# Minibinder mutations at a protein-tyrosine-phosphatase surface

The site on this bacterial protein-tyrosine-phosphatase mixes nonpolar side chains with charged groups and exposed backbone. A binder must cover the greasy parts while compensating any polar group it strips of water.

Target sequence: MFQRILVVCTGNICRSPVAAALLANALPDRQIESAGLGALVDHGVEPSARALGEAEGLNLASHQARQLSVEMLHTADLILVMSEGQRRAVGELAPEAMGKTMRLGRWLDGGRDIPDPYRKSPEAFEHVHQLLKDATGAWAARL

Starting 64-residue minibinder: SLRELIEELKDRGPPSMAGETEIAEPIFENYVRAGDTATLRYLARLVTRAVAEARAERRRAGLQ

Structure prediction before any mutation:
Amino acid sequence: MFQRILVVCTGNICRSPVAAALLANALPDRQIESAGLGALVDHGVEPSARALGEAEGLNLASHQARQLSVEMLHTADLILVMSEGQRRAVGELAPEAMGKTMRLGRWLDGGRDIPDPYRKSPEAFEHVHQLLKDATGAWAARL
Amino acid sequence: SLRELIEELKDRGPPSMAGETEIAEPIFENYVRAGDTATLRYLARLVTRAVAEARAERRRAGLQ
């Protein structure tokens, strides 16, 4: 049913590219991409997030951050964001996309936001990485 | 109607579609509330295909 899945965070370097890679591994027949609401365009995955993802066997080396566009929102069948605030920001860009926009953490403990680990401790990156694994696992079980 | 098709998947859809049905229902309700008929037509095509597959599976298994 949901073939084209777009994962969104702010910078498109810490959370959404890792979550997209996790989903793509679990759902190899789906088209899964990522973008940022305020992307660090053409940057790779943040080094701490990349190290954690590569330790799990994720291929993150080719990622280039890209700015979220209205066209990306229209193309997607499902849009996964990190927080309710990001869901609202998607709606400000394309109000018609809000209905298919849900939190990545929707299935975790009654629903939770995925915090931004950017410029924080190694423990924050590890915590976020575990949340991304749990959240994408729950989505993959339903998709 | 699209609502009726989603209810059919909920009530009689195969277990393999239960997860996507759980995702589709709130998406449908959000679009109904927003009044976006063009997006509803697209979502309706996706759900119609899923229902047709669910009905075919029930027929092969001798179920209703």
């Amino acid at each position: 049913m949901f073939q084209r899945i777009l994962v969104v965070c702010t910078g498109n370097i810490c959370r959404s590219p890792v979550a997209a890679a996790l989903l793509a591994n679990a759902l190899p027949d789906r088209q899964i991409e990522s973008a940022g609401l305020g992307a660090l365009v053409d940057h790779g995955v943040e080094p701490s997030a990349r190290a954690l993802g590569e330790a799990e066997g994720l291929n993150l080396a080719s990622h280039q951050a890209r700015q979220l566009s209205v066209e990306m929102l229209h193309t997607a069948d499902l849009i996964l964001v990190m927080s309710e605030g990001q869901r609202r920001a998607v709606g400000e860009l394309a109000p018609e996309a809000m209905g298919k926009t849900m939190r990545l953490g929707r299935w975790l403990d009654g629903g939770r936001d995925i915090p931004d680990p950017y410029r924080k401790s190694p423990e924050a990156f590890e915590h976020v990485h575990q949340l991304l694994k749990d959240a994408t696992g729950a989505w993959a079980a339903r998709l | 109607s699209l609502r009726e098709l989603i209810e059919e998947l909920k009530d009689r859809g195969p277990p393999s579609m239960a997860g996507e049905t759980e995702i589709a229902e709130p998406i449908f309700e959000n679009y109904v509330r927003a009044g976006d008929t063009a997006t509803l037509r697209y979502l309706a095509r996706l759900v119609t295909r899923a229902v047709a597959e669910a009905r075919a599976e029930r027929r092969r298994a001798g179920l209703q």

All structures and binding effects are computed, not measured, and may be mistaken. Each mutant is built from and compared with the working design, the best binder up to that point. Mutations are always in the binder.

## 1. N30Q

N30 lies in helix 2, and its contacts are unknown because the starting design cannot be placed reliably on the target. Variant N30Q is predicted to be affinity-lowering. Its placement is also uncertain, so no contact explains the cost of the longer amide.

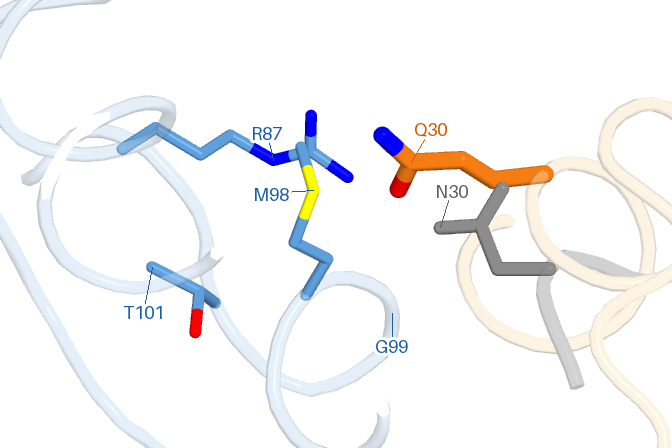
N30Q, with the old side chain gray, the new one orange, and target R87, M98, G99 and T101 blue. Dashes in these pictures mark polar contacts in a single prediction; the text goes by what most predictions agree on, which may be fewer bonds.

## 2. Y31E

Y31, also in helix 2, likewise has no assignable partners. The computed verdict on Y31E is a loss. Trading the ring for a carboxylate leaves the binding mode unresolved and the cause unclear, and the starting design stays.

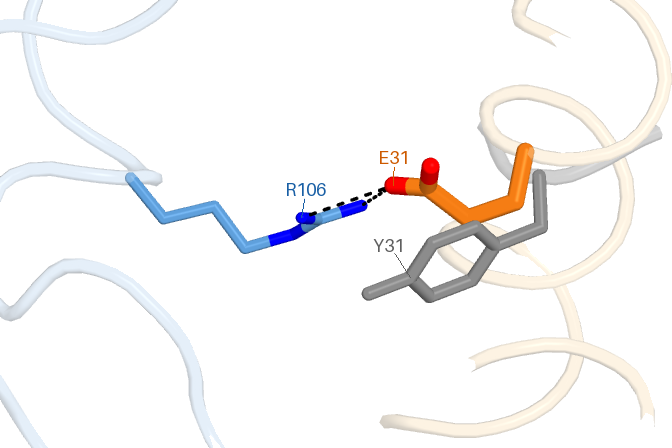
Y31E with target R106, the old binder overlaid on the new pose.

## 3. P26I+Y42R

P26 sits in helix 2 and Y42 in helix 3, neither with known contacts. In the prediction, P26I+Y42R seems to help binding greatly, and it becomes the working design.

The complex is now well defined. I26 rests against target M102 and R106. R42 forms a salt bridge with target D77 and a hydrogen bond to the target backbone at H74, despite the nearby positive charges of target R4 and K100. Isoleucine may regularize the helix and add nonpolar surface, while arginine suits the acid and backbone carbonyls. Neither mutation can be credited alone.

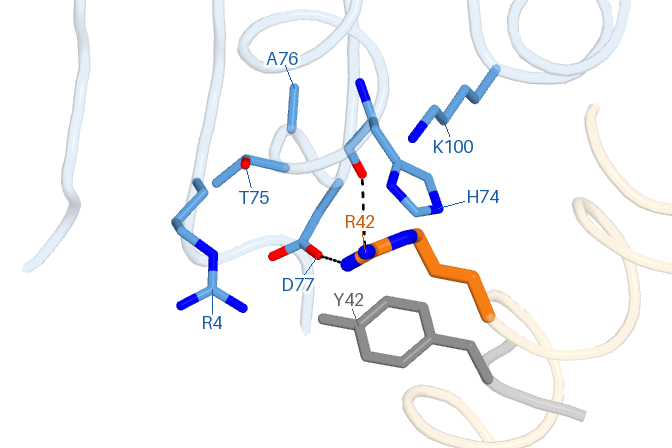
Y42R with target R4, H74, D77 and K100.

## 4. L46P

L46 in helix 3 lies against target F2 and D77. Our model suggests that L46P enhances recognition of the target, and the mutation is kept.

Binder P46 and L9 now meet target M1, and binder Y31 reaches target E96, while binder R42 loses its bonds to target H74 and D77. Proline usually disturbs a helix, so a local adjustment may improve the fit around the target's N-terminus.

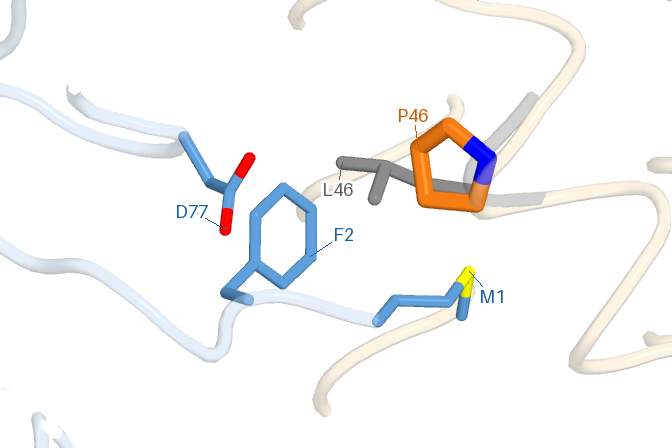
L46P with target M1, F2 and D77.

## 5. Y31A

Y31 in helix 2 now leans on target E96 and G99 and hydrogen-bonds to the target backbone at E96, G99 and K100. After Y31A, the binder is predicted to hold the target more tightly than the working design does, so alanine is carried forward.

A31 only grazes target G99. However, binder loop residue D36 gains contact with target E96 and a hydrogen bond to the backbone of target M98, and binder I26 reaches target W107. Binder L9, E20 and I27 give up interactions with target M1, F2 and M102, respectively. Removing the ring probably lets neighboring residues settle against the target loop.

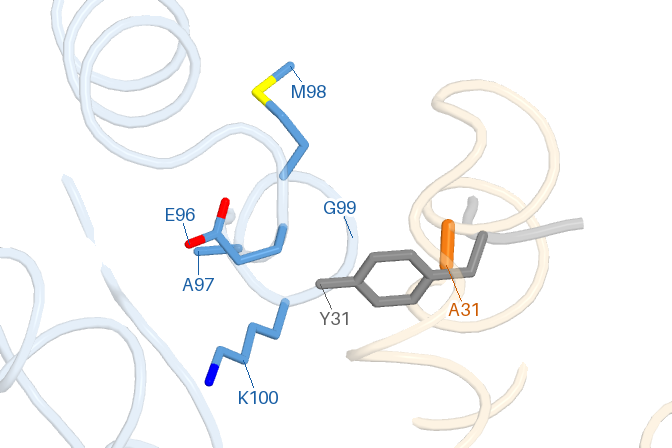
Y31A with target residues E96 through K100.

## 6. G19D+R42M

G19 in helix 2 brushes target R142. R42 in helix 3 again pairs with target D77, and it hydrogen-bonds to the target backbone at H74, T75 and A76. G19D+R42M is a large predicted loss for binding.

The mutant has no dependable placement. Methionine cannot reproduce arginine's polar bonds, which is a plausible cause, but the aspartate may also contribute.

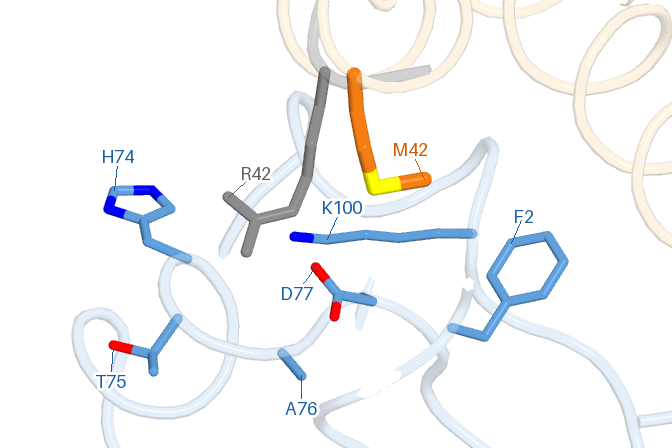
R42M with target F2, H74, T75, A76, D77 and K100.

## 7. E20K

E20 in helix 2 contacts target M1, F2 and L143 and forms a salt bridge with target R30. It also hydrogen-bonds to the target backbone at M1 and, through its own backbone, at R142. Variant E20K is modelled as affinity-preserving and is not adopted.

K20 faces a like charge in target R30, but keeps the main-chain bond to target R142, still touches target M1 and L143, and bonds to the latter's backbone. These interactions may offset the lost salt bridge.

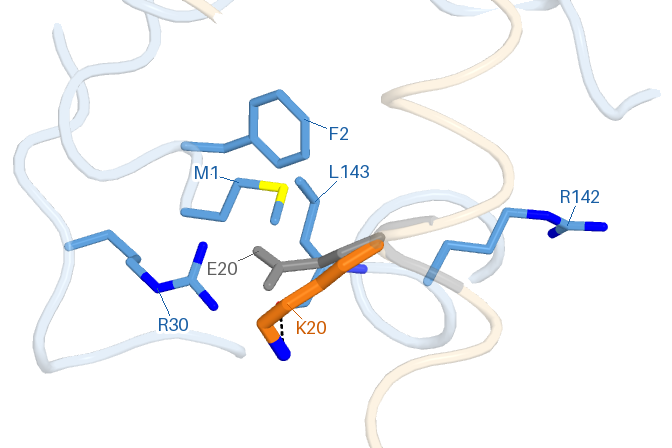
E20K with target M1, F2, R30, R142 and L143.

## 8. E22I

E22 in helix 2 lies against target W107 and pairs with target R142. The computed verdict on E22I is neutral, and glutamate stays.

I22 loses the salt bridge and only skims target W107, while binder E20 gains a hydrogen bond to the backbone of target F2. The ion pair therefore appears replaceable.

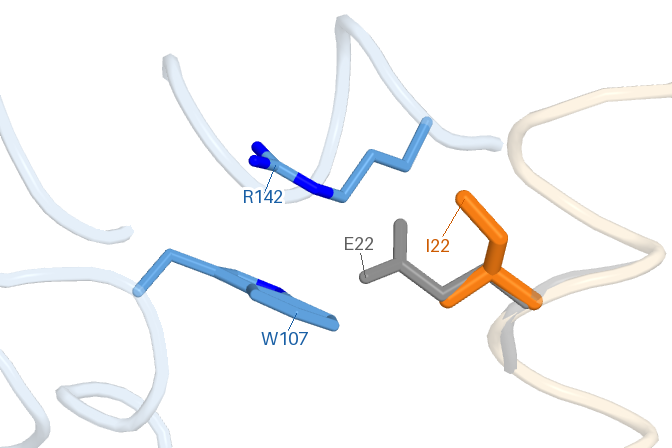
E22I with target W107 and R142.

## 9. E20D+A34L

E20 spans target M1, F2, R30, R142 and L143, while A34, farther along helix 2, has marginal contact with target M98. In the prediction, E20D+A34L seems to hurt binding.

D20 no longer reaches target R30 or L143. L34 presses against target M98, whose backbone loses its hydrogen bond with binder D36. The shorter acid, crowding by leucine, or both could be responsible.

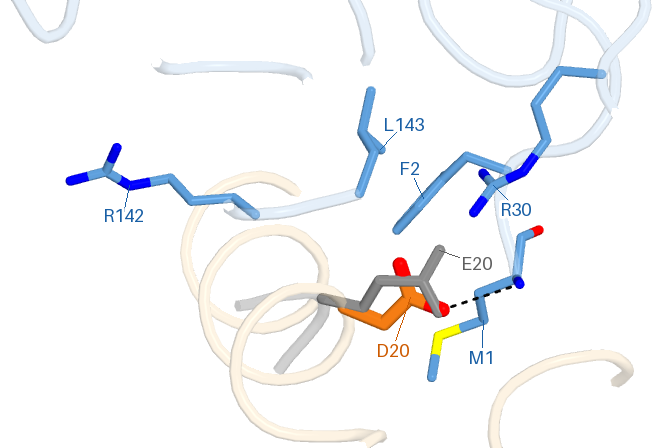
E20D with target M1, F2, R30, R142 and L143.

## 10. E22T

Threonine replaces E22, the helix 2 partner of target W107 and R142. Our model suggests that E22T severely hinders recognition of the target.

No reliable complex emerges. Losing the salt bridge is an insufficient explanation, since isoleucine is tolerated here. Threonine's lower helix propensity may matter, but the contacts do not settle the question.

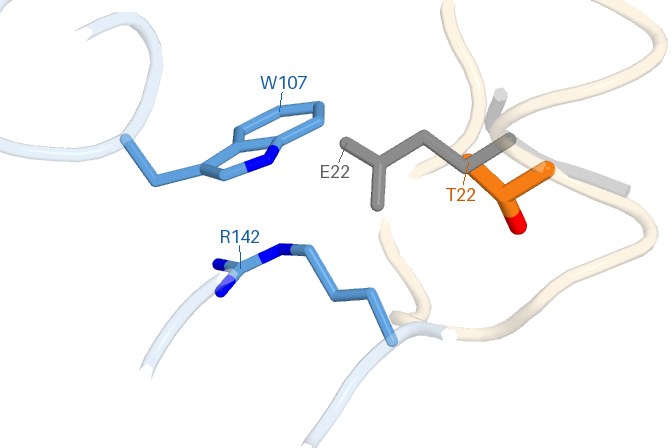
E22T with target W107 and R142.

## 11. I23Y+T39Y

I23 in helix 2 nestles among target F2, W139, R142 and L143. T39 in helix 3 touches target G99 and hydrogen-bonds to the backbone of target E96. After I23Y+T39Y, the binder is expected to hold the target far more loosely than the working design does.

Y23 adds contacts with target M102 and W107, and Y39 moves to target D77 and K100. The binder shifts, drawing its E20 away from target M1 and F2 toward target W107 and R142. One or both rings are probably too bulky for the earlier fit, despite the new contacts.

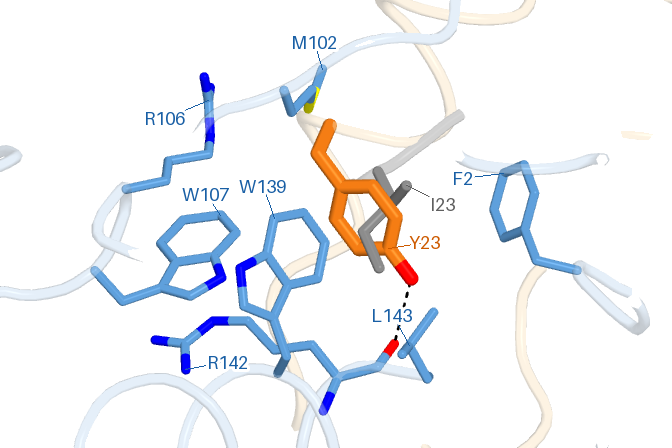
I23Y with target F2, M102, W107, W139, R142 and L143.

## 12. G19E+I27Y

In helix 2, G19 scarcely meets target R142, and I27 sits against target F2 and K100. G19E+I27Y is a large computed loss for binding.

The binding mode becomes uncertain. Tyrosine may overfill the space beside target F2, or position 19 may disfavor an acid, as is also possible for G19D+R42M. Neither mutant isolates the cause.

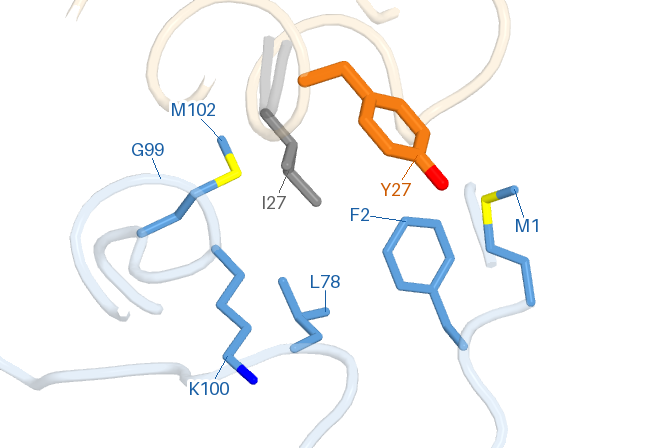
I27Y with target M1, F2, L78, G99, K100 and M102.

## 13. A24K

A24 in helix 2 makes light contact with target M1 and F2. Variant A24K is predicted to be strongly affinity-lowering.

Its contacts cannot be assigned. A long, charged side chain probably fits poorly beside these nonpolar target residues.

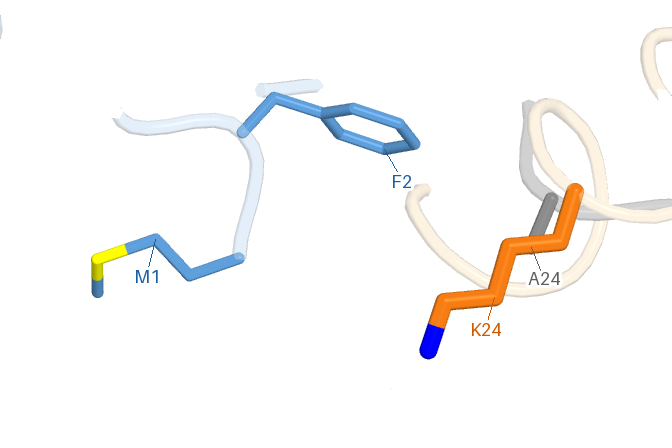
A24K with target M1 and F2.

## 14. I23K

Lysine replaces I23, which projects from helix 2 toward target F2, W139, R142 and L143. The computed verdict on I23K is a heavy loss.

The binder no longer adopts a trustworthy orientation. The likely cost is burying a charge in a largely hydrophobic pocket next to a target arginine.

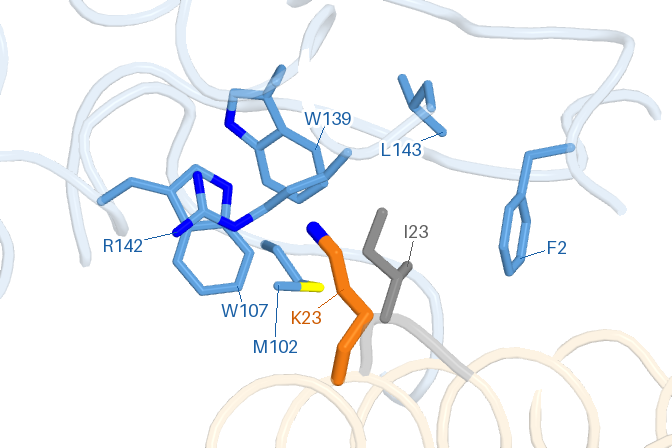
I23K overlaid on the earlier design's pose, with target F2, W139, R142 and L143.

## 15. A31Q+A34W

In helix 2, A31 and A34 just reach target G99 and M98, respectively. In the prediction, A31Q+A34W seems to hurt binding badly.

The complex is too uncertain to interpret. Crowding of the target loop would agree with the benefit of Y31A, although the two mutations cannot be separated.

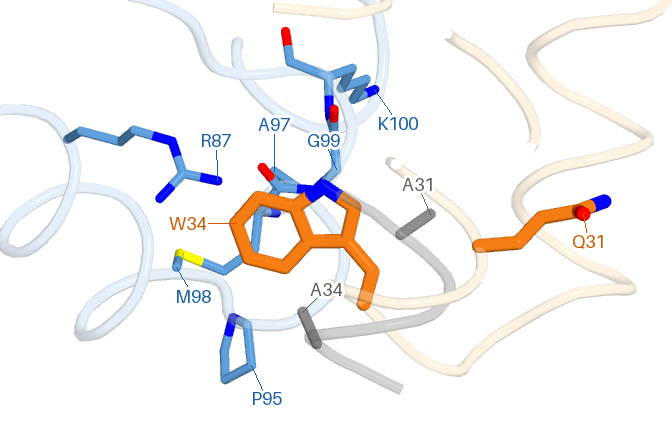
A31Q+A34W overlaid on the earlier design's pose, with target R87, P95, M98 and G99.

## 16. I26M

I26 in helix 2 covers target M102, R106 and W107. Our model suggests that I26M does not appreciably affect recognition of the target, and isoleucine stays.

M26 keeps the same partners, and binder I27 regains contact with target M102. This patch apparently accepts either a branched or a flexible nonpolar side chain.

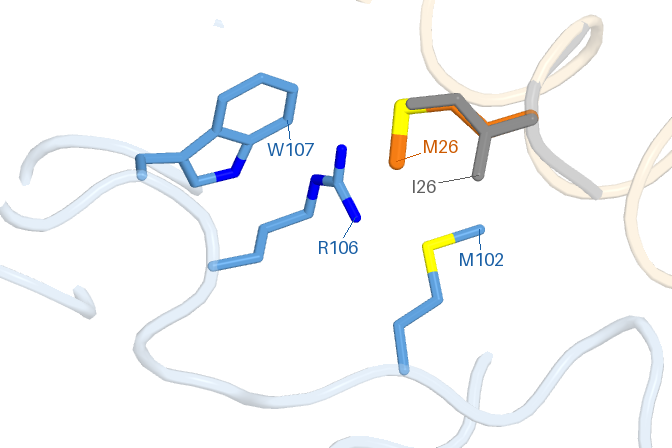
I26M with target M102, R106 and W107.

## The best design and what the target favors

The best design carries P26I+Y31A+Y42R+L46P. It has a confidently modelled interface and is predicted to bind far better than the start.

Final sequence: SLRELIEELKDRGPPSMAGETEIAEIIFENAVRAGDTATLRRLARPVTRAVAEARAERRRAGLQ

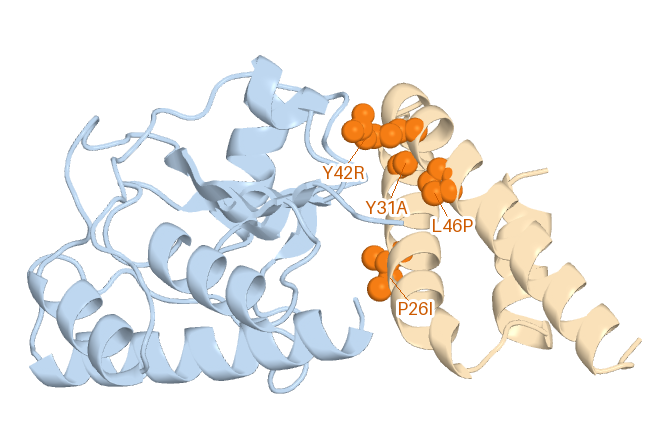
The final complex, with the target pale blue, the binder pale orange, and side chains that differ from the start as orange spheres.

The predictions favor an aliphatic face on binder helix 2: I23 among target F2, W139 and L143, I27 beside target F2, and isoleucine or methionine at 26 over target M102 and W107. Alanines at binder positions 24, 31 and 34 appear to allow a close approach, with binder D36 and T39 bonding to the target's loop backbone. In helix 3, the favored arrangement places R42 by target D77, L43 on target F2 and P46 on target M1.

Glutamates at binder positions 20 and 22 pair with target arginines, although lysine at 20 or isoleucine at 22 does about as well. The predictions disfavor lysine at 23 or 24 and threonine at 22, as well as N30Q and Y31E in the starting design. On the weaker evidence of paired mutations, they also argue against acids at 19, aspartate at 20, tyrosine at 23, 27 or 39, added bulk at 31 or 34, and methionine in place of R42.